# Side-chain changes in a minibinder against a Chloroflexota NUDIX hydrolase

The site on this NUDIX hydrolase from Chloroflexota posed a problem of mixed chemistry. Acidic loops, basic side chains and exposed hydrophobic groups lay close together, and a small helical binder had to accommodate all three. The structures and binding outcomes described here were computed by a model, not measured.

Target sequence: MKRKVAAFILRTNPSGVPEMLFHAFVTDPTLPWRLPGGGIEDGEAPEQALYRELREETGLVDLQFIRKLGVQSYYKPYIRADVERHDYLLRASGELPDRWEHQVQGNGADADDIFGFHWLDARHLAGIDEEHRPYLTPDYIPELFKVEQS

Starting binder, 79 residues: MEELREELKRLIEERHPPDSAEYKLTMHRADKHADKAFDALERKPGITEEGREAFIELLVDILEDGGNPDLLKEFLEKQ

A model of the two together, with the target as the first chain:
């Protein structure tokens, strides 16, 4: 069993349209865009892993916790293991840049890579990693599909 | 070293279609980490064939998960 976290981070743009945060690999644009997240370490609670991965991968520290979206279980044939993914909905608590880059911290395989962060609305999700994209739906995360009046 | 690279690539291809996102991401990480890992493996005295195979499997697991490559050094210390 591999245990992971994923951060579904929302904002509302000036037009009232909800957007979600994804990262690209700056040095290789052929790689798919992904949600922030990663593995839960031994002895680490899922919430501890969530905030550790957010600091390491995004540099963000002031996100508003909204709710746990759920725990998803699936088999990854390429690692021959079941995955238990803890999904969290968060919101930017202040104004964030439309784009930024962050050098990944920590000791994982992506450490020292440069992640580029982008906000996407519901119409632009086709390039998202197939591990995440099936969960970007109105049933699972309705907040991404509801336009707010500004 | 070429034999180890070929074996690593074969294992990754076995697990991921070559045009898949997972293949590309795993190969990106392999390009970053595999040479150092293989240098350490080739310098390990007395490693068995089973130990070598287990090392390469551990390497692939770490690359797929984005895990900590230092676990490879720990593995070799126990061989």

At the start, the binder's second helix lay against target F25, L31 and the loop from A109 to D113, while its third helix reached target K2, K4, Y78 and I79. Each design was built on the running best and compared with it.

## P69L/D70N

P69L/D70N strengthened the modelled interaction and became the running best. P69, in the binder's fourth helix, had rested against target A109. L69 added contact with target G108 and a backbone hydrogen bond to target N107, plausibly because leucine has the amide hydrogen that proline lacks. N70 also met N107, whereas D70 had no steady partner.

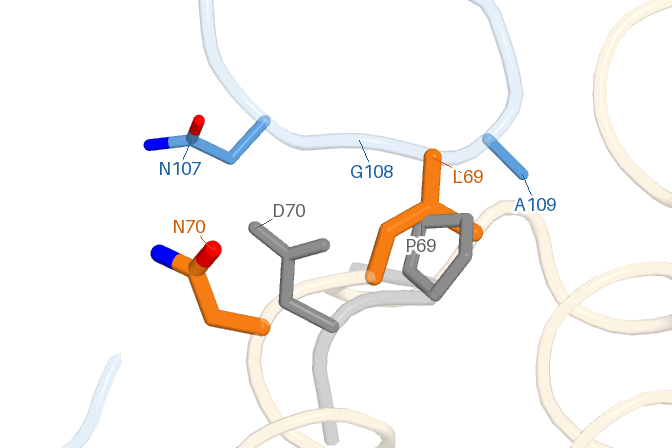
P69L/D70N beside target N107, G108 and A109, with old side chains gray, new ones orange and target residues blue. Here and below, any dashes link polar atoms that lie close in one sampled model; the discussion ignores those that don't recur across predictions.

## A21G/G67L/N70S

A21G/G67L/N70S ranked lower. G21 nearly lost alanine's contact with target P32, and S70 let go of target N107. In the binder's loop, G67 had formed a backbone hydrogen bond with target A109; L67 instead lay against target V83, and the pose shifted.

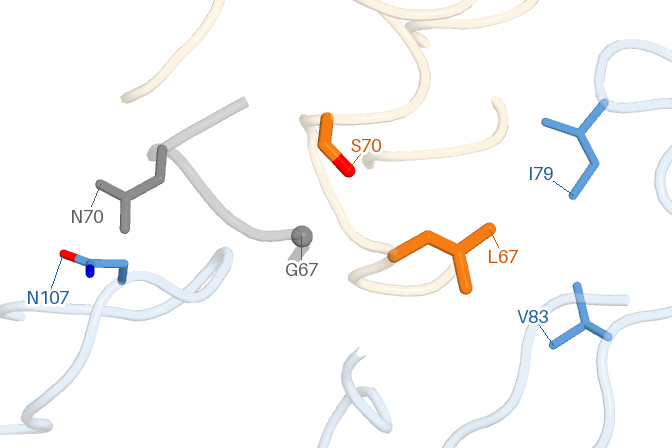
G67L/N70S with target I79, V83 and N107.

## H16Y/H28L/G67Y

With H16Y/H28L/G67Y, the modelled interaction became much weaker, and the binder could not be placed reliably. H16 had touched target Y78. Leucine could not reproduce H28's hydrogen bond to target D113, and tyrosine may have crowded the backbone contact at binder position 67.

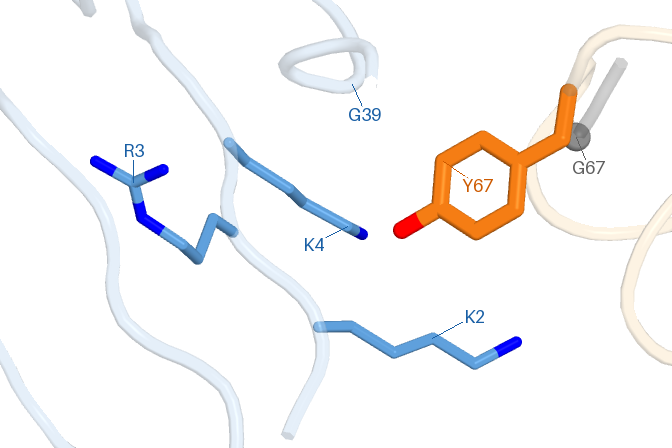
G67Y with target K2, R3, K4 and G39.

## I62E/N70V

I62E/N70V ranked far lower. I62, in the third helix, had only grazed target A109, and E62 gained a salt bridge to target K2. However, V70 lost target N107, and binder L25 lost target L31. Replacing a hydrophobic residue with a charge may have disturbed the binder's own core.

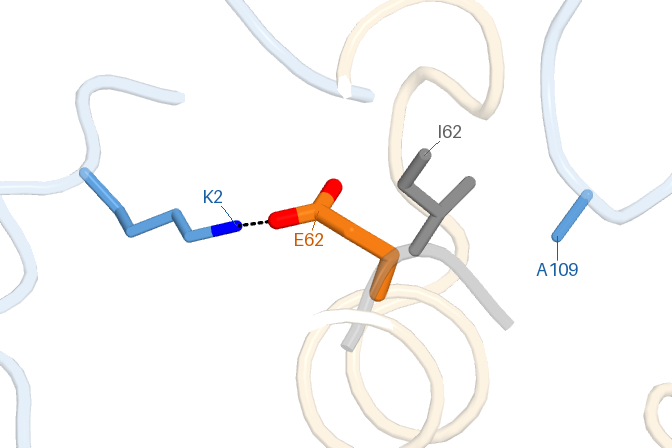
I62E with target K2 and A109.

## D65P/G66R

The modelled interaction weakened sharply with D65P/G66R, leaving no dependable pose. Binder D65 had formed salt bridges with target K2 and K4, while G66 had skimmed target G108 and A109. Proline removed the acid and may have distorted the end of the third helix.

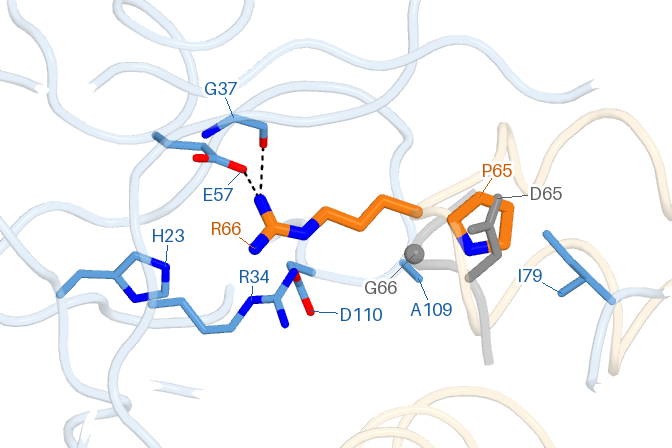
D65P/G66R with target R34, E57, I79, A109 and D110.

## H16L/N68Q

H16L/N68Q fell far down the ranking. L16 kept histidine's contact with target Y78, and Q68 met target N107 more closely than N68 had. Binder N70 lost N107 and binder H33 lost its hydrogen bond to target A111, but these differences did not clearly explain so large a drop.

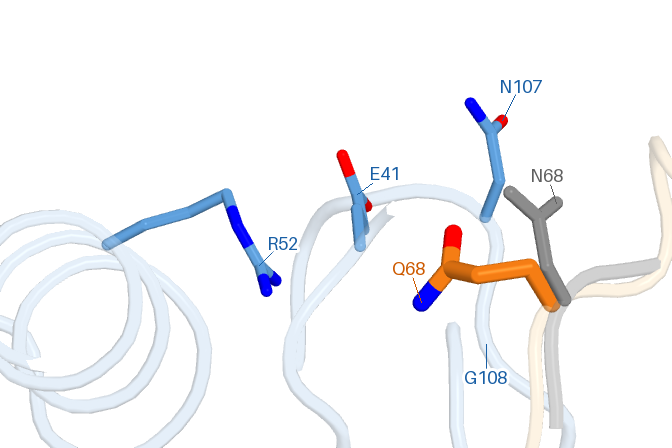
N68Q with target E41, R52, N107 and G108.

## E22I/K44R

E22I/K44R left the modelled interaction essentially unchanged and was not kept. In the second helix, I22 lay against target Y78 as E22 had, suggesting that this contact did not need a charge. Neither residue at binder position 44 steadily touched the target.

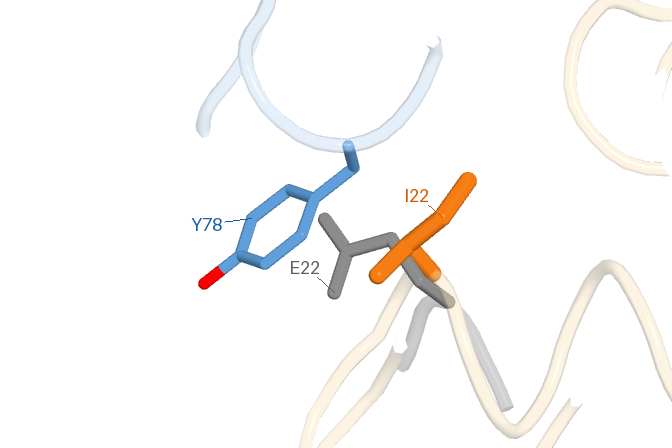
E22I with target Y78.

## K24D/L25I/I62N

K24D/L25I/I62N ranked far lower, and its placement was uncertain. Binder K24 and I62 had been marginal contacts, but L25 had sat against target F25 and L31. Branched isoleucine may have fitted that patch poorly, aspartate may have been repelled by target D28, or asparagine may have loosened the fold.

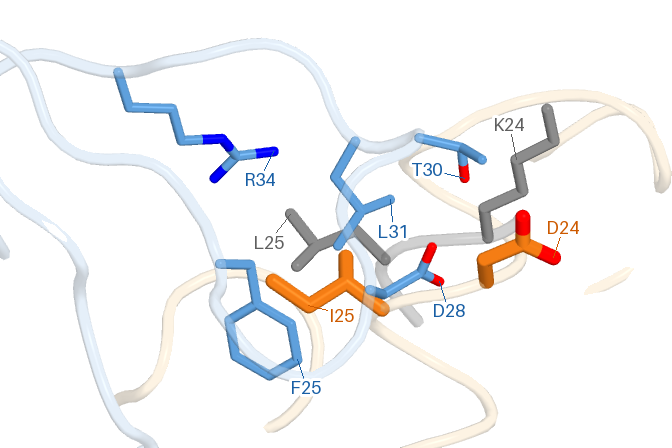
K24D/L25I with target F25, D28, T30, L31 and R34.

## R29H/K32R

R29H/K32R made the modelled interaction much weaker. H29 hydrogen-bonded to the backbone of target A109 but lacked R29's salt bridge to target D110. R32 kept lysine's contact with target D113 and bonded to the backbone of A109 and A111. The new bonds apparently did not compensate for the lost charge pair.

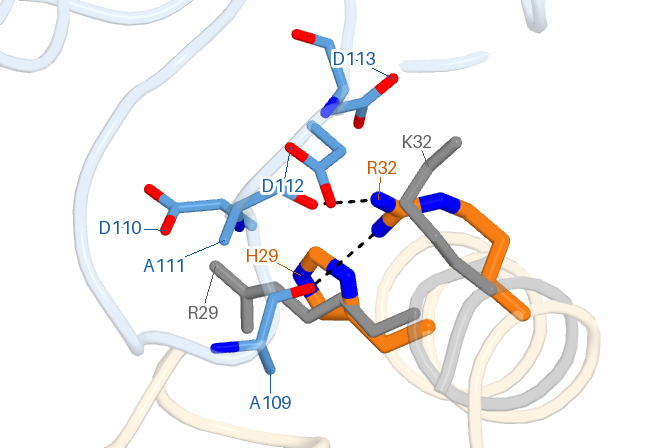
R29H/K32R with target A109 to D113.

## K24R/R29K

A large drop in rank followed K24R/R29K, and no pose could be trusted. Binder K24 had only brushed target T30 and L31, whereas R29 had paired with target D110. Lysine preserved the charge at position 29 but perhaps lacked the reach and hydrogen-bonding geometry of arginine.

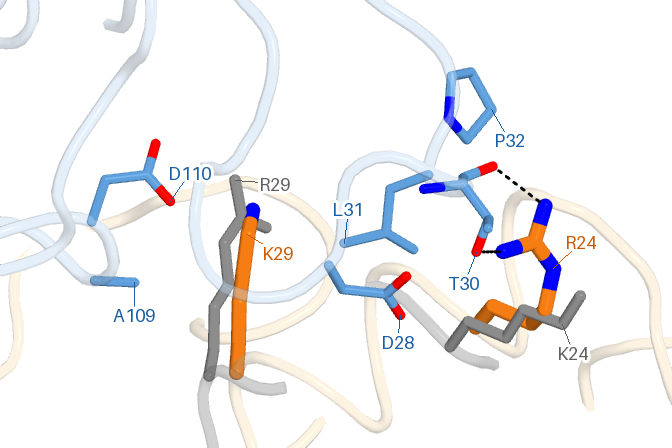
K24R/R29K with target D28, T30, L31, A109 and D110.

## K24R/H33N

K24R/H33N ranked higher and became the running best. R24 went beyond lysine's glancing contact, forming a salt bridge with target D28 and a hydrogen bond with target T30. The smaller N33 kept histidine's bond to the target A109 backbone but gave up A111, and binder K32 now bonded to the target backbone from A109 to A111. Because K24R was accommodated here, R29K was the likelier cause of the preceding drop.

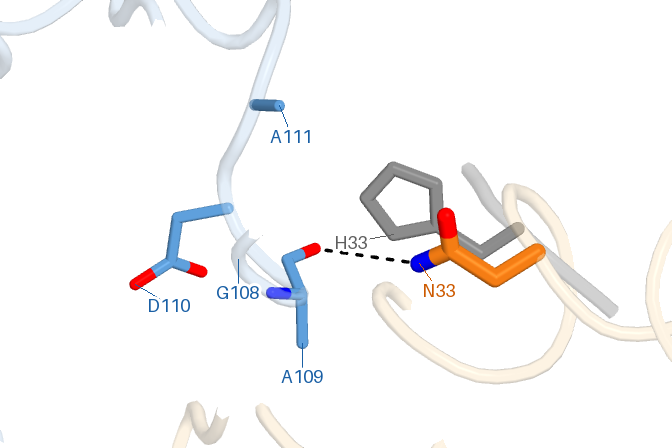
H33N with target G108 to A111.

## A21P/R29N/D65E

The modelled interaction was far weaker with A21P/R29N/D65E, which had no well-defined pose. Proline replaced the alanine against target P32, and asparagine removed the charge facing target D110. Glutamate lengthened the acid that had paired with target K4. Any of these could have contributed.

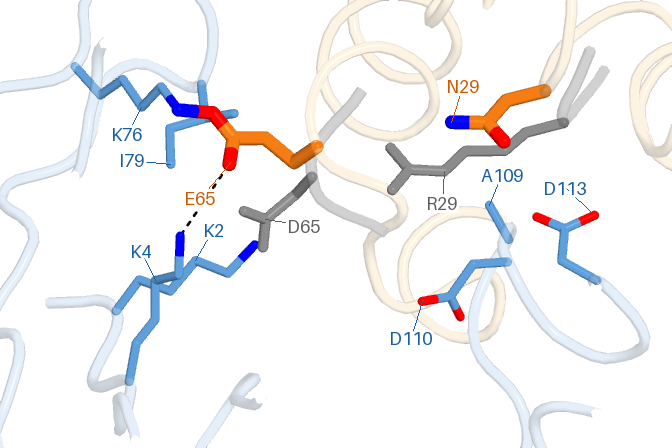
R29N/D65E with target K2, K4, I79, D110 and D113.

## D61R/G67E

D61R/G67E ranked much lower. E67 retained glycine's backbone bond to target A109 and added a salt bridge to target K2. R61, however, lost aspartate's salt bridge to target R80, and binder E64 lost its own. Reversing a charge beside that arginine probably outweighed the gain.

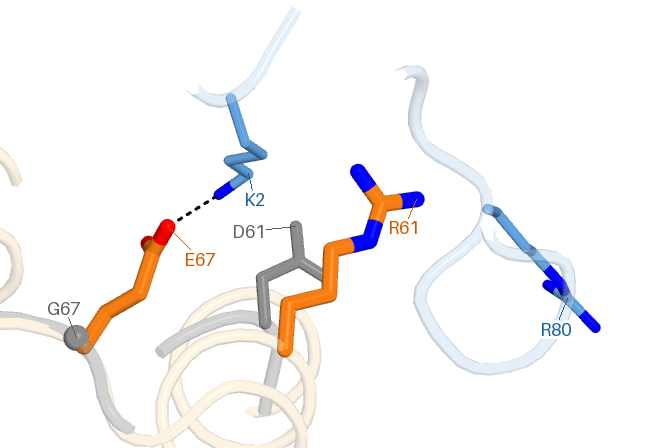
D61R/G67E with target K2 and R80.

## R15Y/D65Y

R15Y/D65Y greatly weakened the modelled interaction. In the first helix, Y15 replaced a like-charge approach to target R80 with a hydrogen bond. Y65 reached target K2, K4 and G39 but surrendered aspartate's salt bridge to K4, while binder R24 lost target D28 and T30. The aromatic contacts seemed a poor exchange for these polar ones.

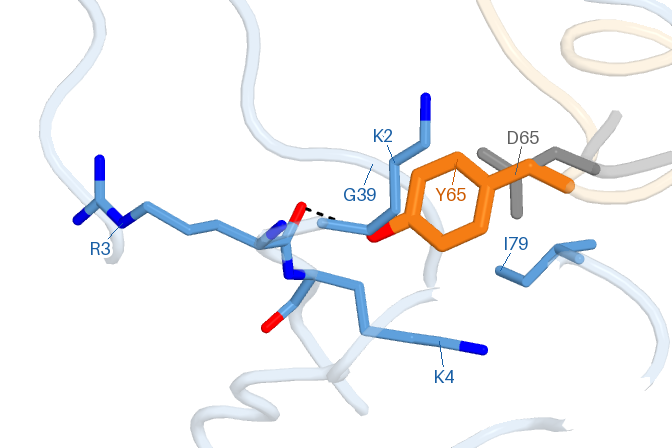
D65Y with target K2, R3, K4, G39 and I79.

## E22S/L63R/N70Q

E22S/L63R/N70Q placed far below the running best. S22 still touched target Y78 but lost the hydrogen bond made by the E22 backbone. R63 pressed against target A109, which leucine had only grazed, putting a charge at a formerly hydrophobic position. Q70 lost target N107, and binder R24 again lost D28 and T30 on the target.

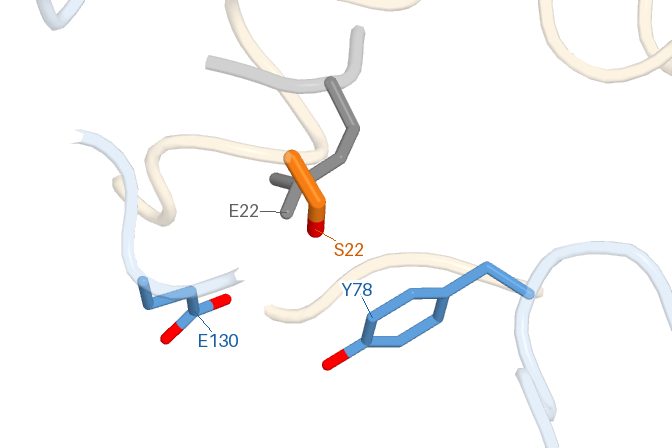
E22S with target Y78 and E130.

## E22I/G66Q

Under E22I/G66Q, the modelled interaction weakened greatly. I22 stayed against target Y78, though without the backbone hydrogen bond. Q66 bonded to target E57 and D110, which glycine had not reached, while binder K32 lost its bond to the D110 backbone. E22I had been tolerated in an earlier background, so losing the loop's glycine was the likelier problem.

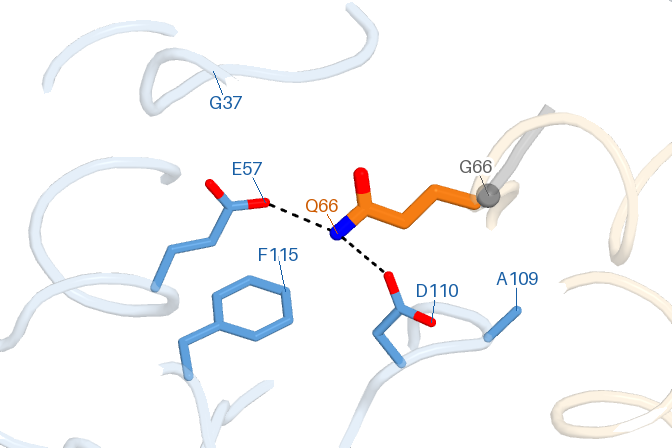
G66Q with target G37, E57, A109, D110 and F115.

## E22Q/R24D

E22Q/R24D also ranked far lower. Q22 kept contact with target Y78 but not the hydrogen bond. D24 lost arginine's links to target D28 and T30 and scarcely reached target L31. A short acid was probably ill suited to a loop that already carried one.

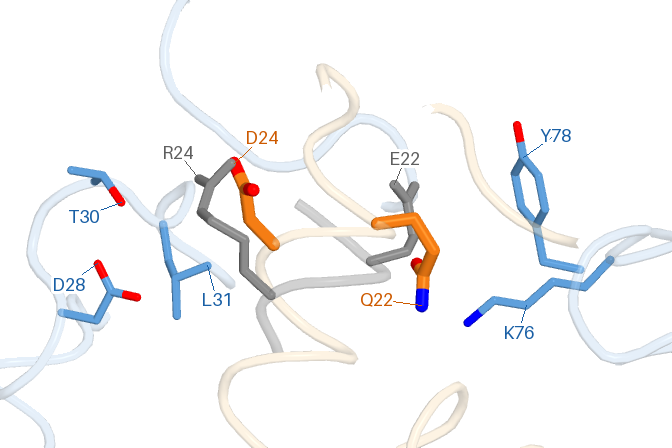
E22Q/R24D with target D28, T30, L31, K76 and Y78.

## R29K/K32R/G67A

R29K/K32R/G67A gave a much weaker modelled interaction. R32 preserved lysine's salt bridge to target D113, but K29 lost arginine's bridge to target D110, and A67 lost glycine's backbone bond to target A109. Even these conservative changes appeared to loosen the hold on the acidic loop.

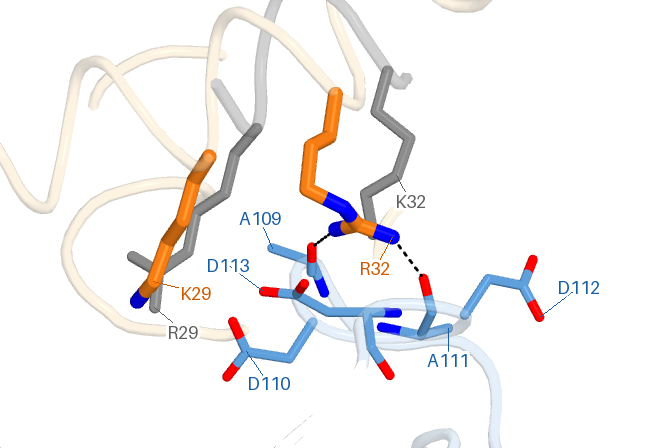
R29K/K32R with target A109 to D113.

## K32L/L63V/L69M

K32L/L63V/L69M ranked higher and became the running best. L32 gave up lysine's hydrogen bonds and salt bridge but lay against target D110 and D113, while binder K36 gained a salt bridge to target D112. V63 remained marginal, and M69 kept the backbone bond to target N107 and contact with A109. Binder R24 lost its bridge to target D28, so the contacts only partly explained the gain.

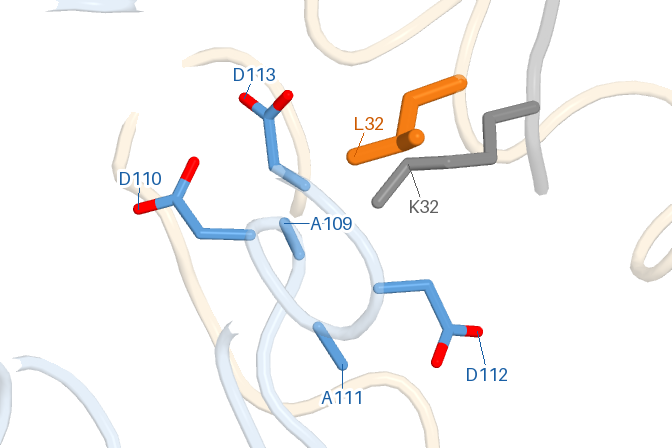
K32L with target A109 to D113.

## The overall best design

This last design was the overall best and ranked far above the start, with a confidently predicted interface. It carried K24R/K32L/H33N/L63V/P69M/D70N. All were introduced in groups, so none could be credited alone.

Final binder: MEELREELKRLIEERHPPDSAEYRLTMHRADLNADKAFDALERKPGITEEGREAFIELLVDIVEDGGNMNLLKEFLEKQ

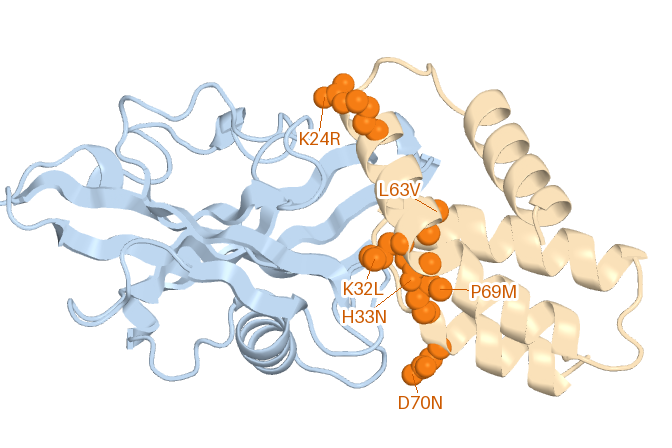
The final complex, with the target pale blue, the binder pale orange and side chains that differ from the start as orange spheres.

## What the target wants from a binder

The predictions favored a close hold on the target loop from N107 to D113. On the binder, this came from R29 paired with target D110, H28 bonded to target D113, and N33 and G67 bonded to the target A109 backbone. Leucine or methionine at binder position 69, with asparagine at 70, engaged target N107. Position 32 accepted leucine, with binder K36 supplying a nearby positive charge.

Elsewhere, the predictions favored acids at binder positions 61, 64 and 65, facing target R80, K2 and K4. They also favored leucine at 25 against target F25 and L31, and arginine at 24 near target T30. Binder H16, E22 and T26 surrounded target Y78, although position 22 tolerated isoleucine in one design.

The predictions argued against replacing binder R29, D65, G66 or G67, placing an acid at 24, or making 62 or 63 polar, though each was tested only alongside other changes. New salt bridges and hydrogen bonds often accompanied a lower rank when established contacts were lost.